The target is ClpS from Chloroflexota, an adapter protein that delivers substrates to the ATP-dependent Clp protease. The site considered here is largely helical, with hydrophobic side chains lying among acidic and basic ones. The binder is an 82-residue minibinder with two helices.

Target sequence: MLIGSILKTKPIESPMNTRMCKQKNGEPLALIGQPDVDWELDTHLDQVEETEEESLWRVIIHNDDVTPMEFVVMILQRIFELLPLQAEHVMIMAHYTGMAYVCTLPLSEAKSRVGKAHFAAQLEGYPLRFTIEPE

Starting binder sequence: PSLEEEERMLEREFESLMRQILDKAGEKAGVMERTRRAREAGDMAAFRALHAEPIGILMELLDLLDEFEEVLRELIRVRRAM

Computed backbone of the complex, before any changes:
Amino acid sequence: MLIGSILKTKPIESPMNTRMCKQKNGEPLALIGQPDVDWELDTHLDQVEETEEESLWRVIIHNDDVTPMEFVVMILQRIFELLPLQAEHVMIMAHYTGMAYVCTLPLSEAKSRVGKAHFAAQLEGYPLRFTIEPE
Amino acid sequence: PSLEEEERMLEREFESLMRQILDKAGEKAGVMERTRRAREAGDMAAFRALHAEPIGILMELLDLLDEFEEVLRELIRVRRAM
């Protein structure tokens, strides 16, 4: 019964609650080969679902001492589609008060854009974080 | 096309986008390594030329993620309809 034992061992992770092929220890598969980046990519892909009509959620940016201000402004413009002056205002408010309101979106869209922002930050090596909360 | 045919087309597109994402991420990692070596060697002209490239690659990766997300949404929709 050696062949059957080998086959049973190989597919042991797929039927569980695993979505994006996580390891037993919760680490994502090495899709890009940079563990921090792979973790954020896996988290983002887990959040992608069919778009539905949903309640509105507020997106909040949190200040940190590492992420360059120009990167924050670029993320706010590219991912959250803020106008240049809006993005600068949000970045400045986060810097001085510790966090700032970014925009309000349906739940699935908020999750998607936050996931992309976290992916971009991790790819560049920044600890930039966004959270969402019900409006 | 039937739902099964649509599913197969989306699965192929999913695989293609995943490969493009992996290829582009590898390109970014290579540029970052060359940039690091230029800085360590004191080659400031090469460093300046390379330093800006990773942002452009990041924008391309974000565009690929937008497409990947749409394909995944469509695949979920099709599988739920089956």

All structures and outcomes described here come from computation, not from measurement. Each variant is made from, and compared with, the working design, meaning the best design up to that point.

## R80Q

Binder R80, late in helix 2, forms a salt bridge with target E50. In predicted binding, R80Q is probably indistinguishable from the working design and is not kept. Q80 has no steady contact, and the pose shifts to bring binder F14 against target C21 and binder L65 against target H44. The bridge seems dispensable, or its loss is offset.

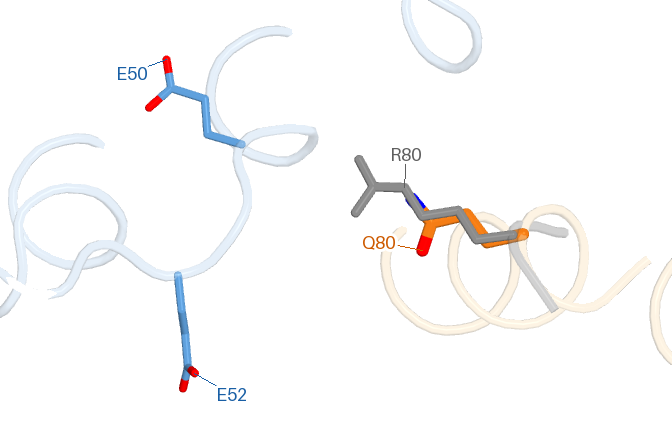
R80Q beside target E50 and E52, with the old side chain gray, the new one orange and target residues blue. Each close-up shows one of several predicted models, with close polar atoms joined by dashes; a bond that most other predictions lack is treated as absent in the text.

## A25R

In helix 1, binder A25 rests against target I32. The predicted effect of A25R on binding is detrimental. The variant cannot be placed with confidence; a long, charged side chain may fit poorly where a methyl group met a hydrophobic surface.

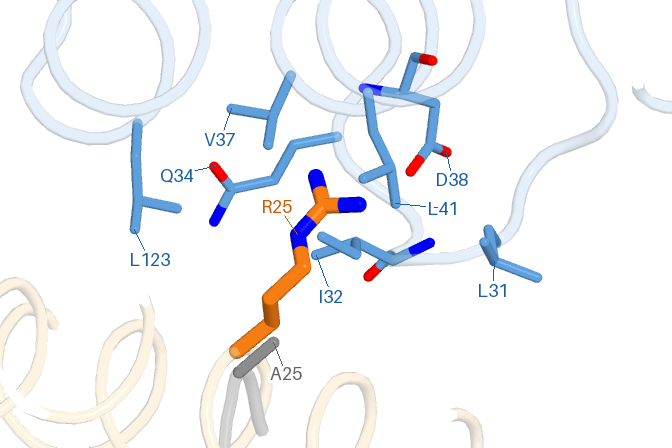
A25R laid onto the earlier pose, with target L31, I32, V37 and D38.

## L22I+E69Y

Binder L22 in helix 1 grazes target L31, while E69 in helix 2 packs against target V48, hydrogen-bonds to S112 and forms a salt bridge with K116. Taken together, L22I+E69Y appears to disfavor binding in the model. No reliable pose emerges. Losing the carboxylate is a plausible cause, although neither substitution is isolated.

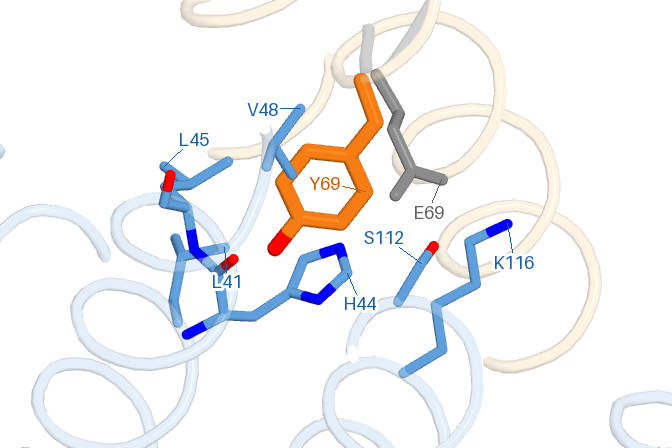
E69Y laid onto the earlier pose, with target H44, V48, S112 and K116.

## I55R

Binder I55, in helix 2, makes no lasting contact. Against the target, the I55R form is predicted to perform better than the working design, and it is carried forward. R55 forms a salt bridge with target E70 and lies against M74. As the pose shifts, binder M18 meets target L7, binder L65 meets target K116, and the binder's R80 bridge is lost. Positive charge may suit this acidic neighborhood better than a hydrophobic branch does.

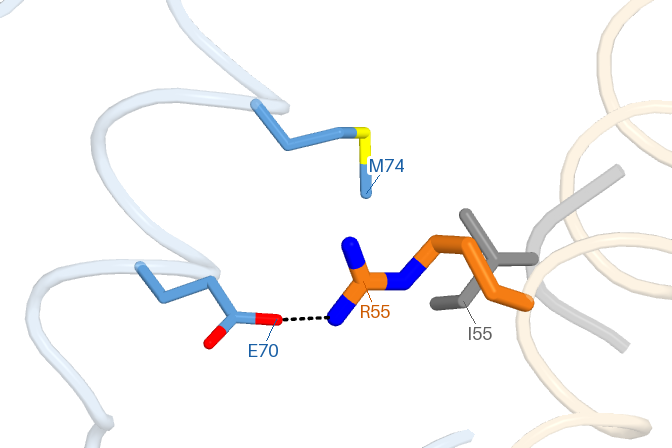
I55R with target E70 and M74.

## L62Y

Binder L62, in helix 2, sits against target R78 and I79, with a backbone hydrogen bond to R78. If L62Y is applied, binding is expected to fall sharply. The pose becomes uncertain, perhaps because a rigid phenol ring cannot fit the space that leucine fills.

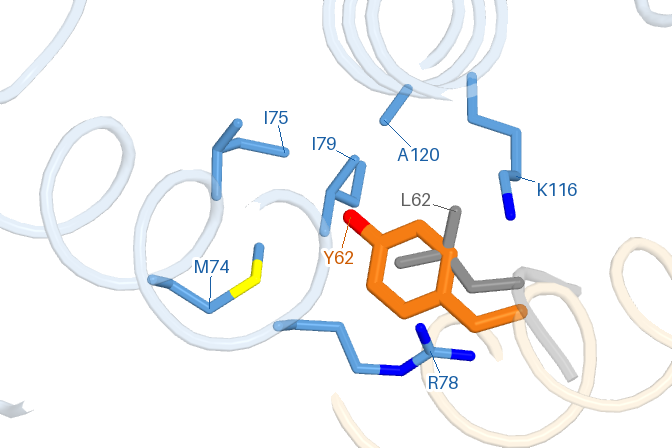
L62Y laid onto the earlier pose, with target M74, I75, R78 and I79.

## L61Y+I76E

In helix 2, binder L61 lightly touches target L123, and binder I76 has no steady partner. L61Y+I76E is modelled as probably looser than the working design. With no dependable pose, contacts cannot show whether the added bulk, the added charge or both are responsible.

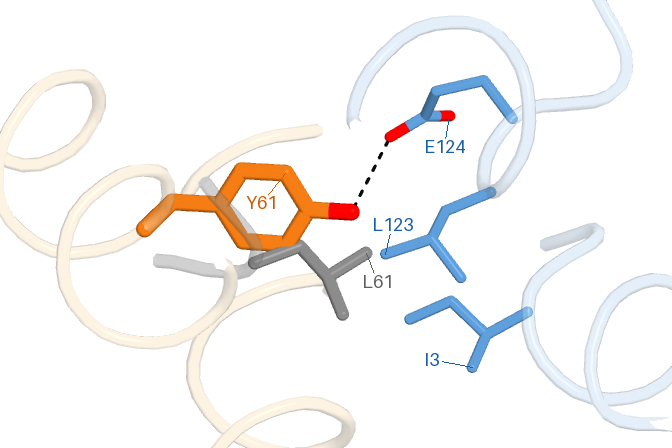
L61Y with target I3, L123 and E124.

## R55K

Binder R55 pairs with target E70 and lies against M74. The computed effect of R55K is neutral, so arginine stays. K55 holds no steady contact, and the packing of binder M18 on target L7 and of binder L65 on target K116 disappears. General charge complementarity may therefore matter more here than the particular salt bridge.

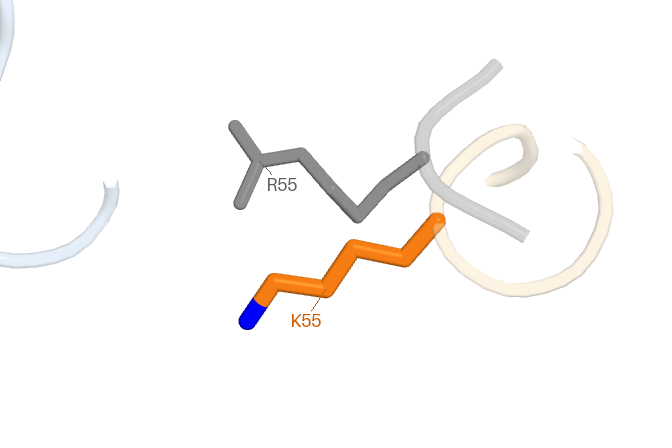
R55K with the old binder laid onto the new pose and no target residue near enough to draw.

## M18R

Binder M18, in helix 1, contacts target L7. Taken on its own, M18R appears to favor predicted binding and joins the working design. In a shifted pose, R18 forms salt bridges with target D38 and D42. Binder K28 also hydrogen-bonds to the backbone of target L123, and binder F68 reaches target L41. The likely benefit is pairing with an acidic patch that methionine cannot complement.

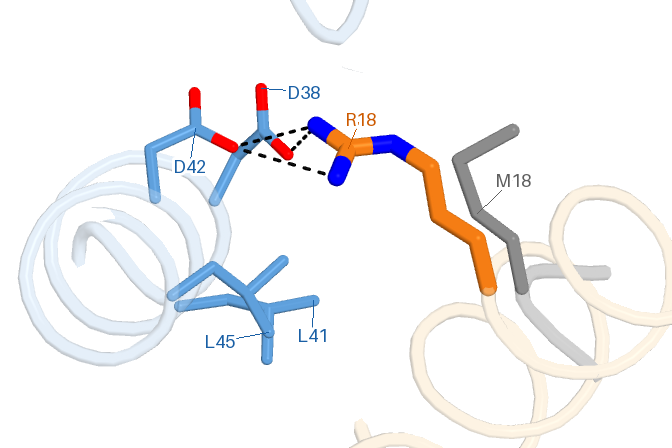
M18R with the old binder laid onto the new pose, showing target D38, L41, D42 and L45.

## M82Y

Binder M82, in the terminal loop, does not steadily engage the target. The M82Y form is predicted to perform on a par with the working design and is not retained. Although the pose shifts, Y82 also finds no partner, suggesting that this position lies outside the interface.

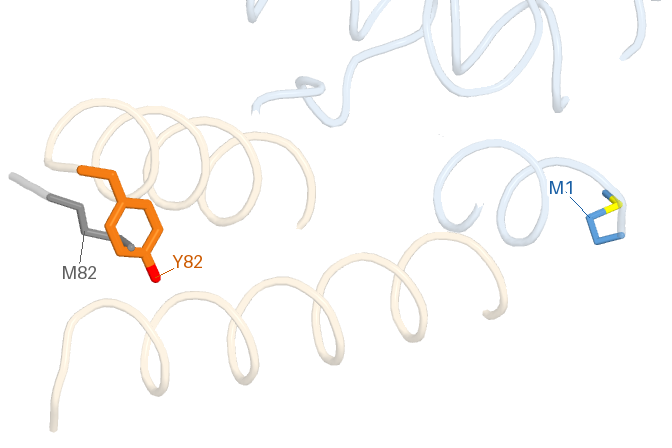
M82Y with target M1.

## E69L

Binder E69 contacts target V48, hydrogen-bonds to S112 and pairs with K116. With E69L, binding is expected to go down. L69 only brushes target K116, the pose shifts, and binder F68 leaves target L45. Leucine can make neither polar bond, which suggests, in keeping with the tyrosine variant, that the carboxylate matters.

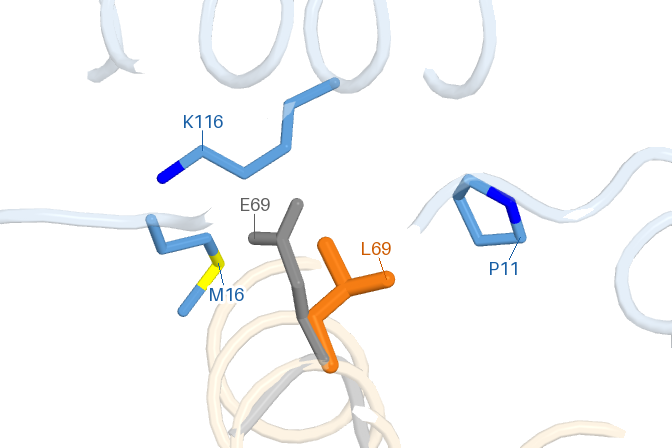
E69L with the old binder laid onto the new pose, showing target P11, M16 and K116.

## P54S

Binder P54, in helix 2, has no stable target contact. P54S is predicted to be much tighter than the working design and is adopted. S54 only grazes target E124, while binder M32 settles against target L123 and binder K28 loses its hydrogen bond there. These contacts hardly explain so large a gain. Proline lacks the amide hydrogen used in helical bonding, so its removal may let the helix seat better.

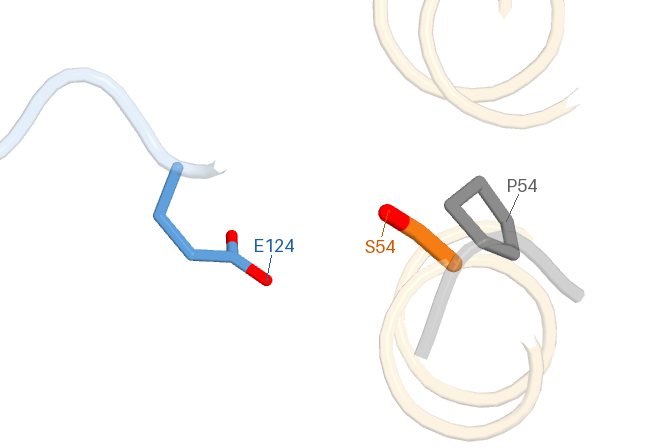
P54S with target E124.

## L58W

Binder L58, in helix 2, packs against target A120 and E124. The predicted effect of L58W is strongly detrimental. W58 reaches target F71, M74, I75, A120 and L123 and hydrogen-bonds to the A120 backbone. Meanwhile, binder R55 loses a salt bridge to target E124, binder M59 leaves target M74, and binder L62 loses its backbone bond to target R78. The indole apparently makes its contacts at its neighbors' expense.

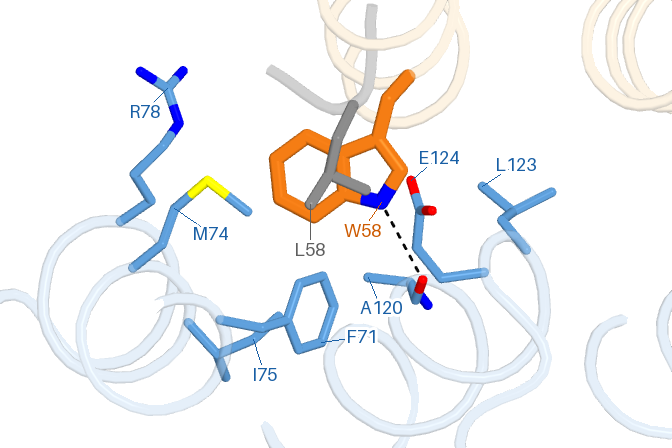
L58W with target F71, M74, I75, A120 and L123.

## R18W

Binder R18 now lies against target L41 and pairs with D42. By itself, R18W appears to disfavor modelled binding. The pose shifts, W18 packs against target S14 and L31, and binder R55 gains target F71. Binder A25, L65 and F68 lose target V37, K116 and L41, respectively. As with methionine, hydrophobic packing seems a poor substitute for charge pairing here.

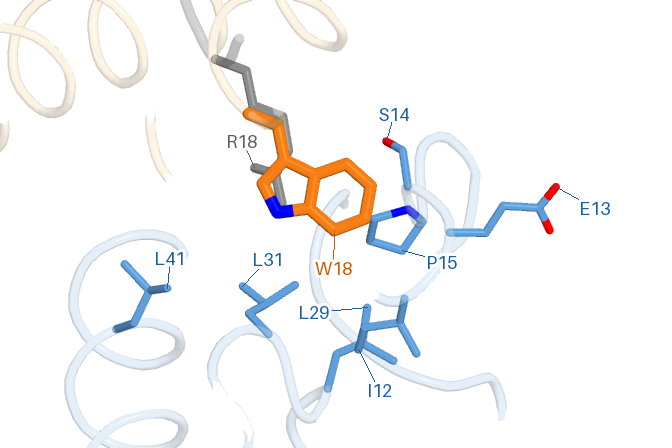
R18W with target S14, L31 and L41.

## L61I+F68I

In helix 2, binder L61 skims target L123, and binder F68 rests on target L41 and L45. The L61I+F68I form is predicted to perform better than the working design, and both substitutions are kept. I61 now packs against target L123, while I68 retains L45. Binder L22, R55 and R73 gain packing with target V37, F71 and E50, respectively, whereas binder A25, K28 and E69 lose it with target V37, L123 and H44. Compact, branched side chains may fit this surface better, but neither substitution can be credited alone.

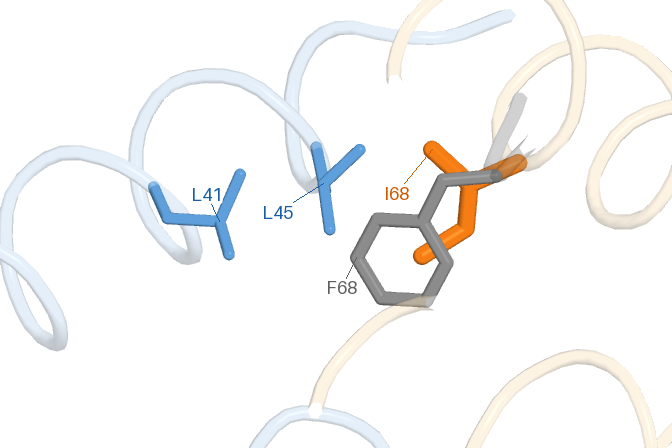
F68I with target L41 and L45.

## E15R

Binder E15, in helix 1, lacks a steady partner. If E15R is applied, binding is expected to stay flat, so glutamate remains. R15 hydrogen-bonds to the backbone of target I6, and binder E11, R18 and L72 gain target I6, L7 and L2, respectively. These contacts near the target's N-terminus seem to add little.

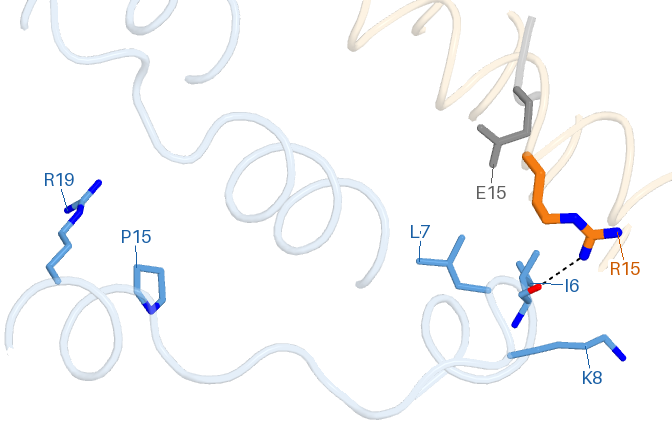
E15R with target I6, L7 and K8.

## E70D

The binder's own E70, in helix 2, makes no consistent target contact. E70D is probably indistinguishable from the working design in predicted binding and is set aside. D70 is likewise unengaged, so shortening the side chain while keeping its charge presumably leaves the interface undisturbed.

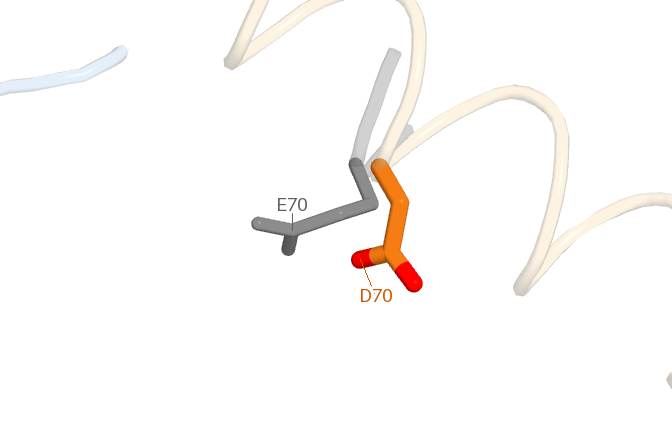
E70D, with no target residue near enough to draw.

## F14R+R80K

Binder F14 in helix 1 contacts target L45, and binder R80 now hydrogen-bonds to the backbone of target E50. The computed effect of F14R+R80K is neutral, and neither is kept. R14 has no steady contact, while K80 preserves the hydrogen bond. Both positions may be tolerant, though opposing effects could also cancel.

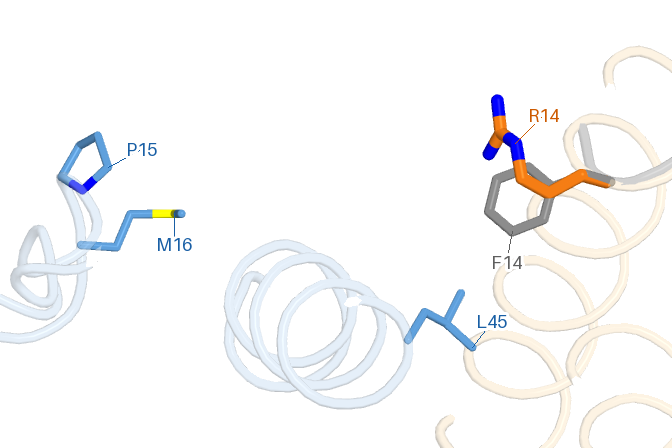
F14R with target P15, M16 and L45.

## The resulting design and its interface

The best design overall carries M18R+P54S+I55R+L61I+F68I. It is predicted to bind far better than the start, and its interface is modelled with confidence.

Final binder sequence: PSLEEEERMLEREFESLRRQILDKAGEKAGVMERTRRAREAGDMAAFRALHAESRGILMEILDLLDEIEEVLRELIRVRRAM

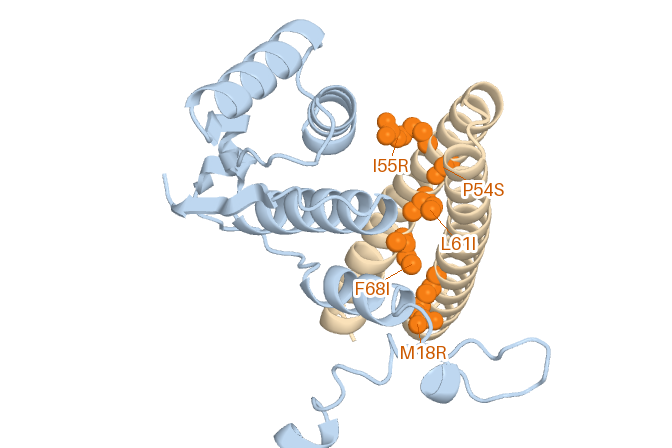
The final complex, with the target pale blue, the binder pale orange and side chains that differ from the start as orange spheres.

The predictions favor a helix 2 face built from medium-sized hydrophobic side chains. Binder L58 lies against target F71, A120 and E124, binder L62 against target R78 and I79, and binder L65 against target K116 and F119. Isoleucines at binder positions 61 and 68, favored as a pair, meet target L123 and L45. Helix 1 adds packing through I21, L22 and M32, and serine is strongly preferred to proline at binder position 54.

Around this core, the predictions favor complementary charges: arginine at binder position 18 for target D42, arginine or lysine at binder position 55, and glutamate at binder position 69 for target H44, S112 and K116. Binder D63 and D66 also pair with target R78, although their contributions are untested.

The predictions weigh most heavily against large aromatics at binder positions 58 and 62. They also disfavor arginine at 25 and hydrophobic replacements for the charges at 18 and 69. The substitutions tried at binder positions 15, 70, 80 and 82 make little computed difference, and a new contact is best judged together with what happens to its neighbors.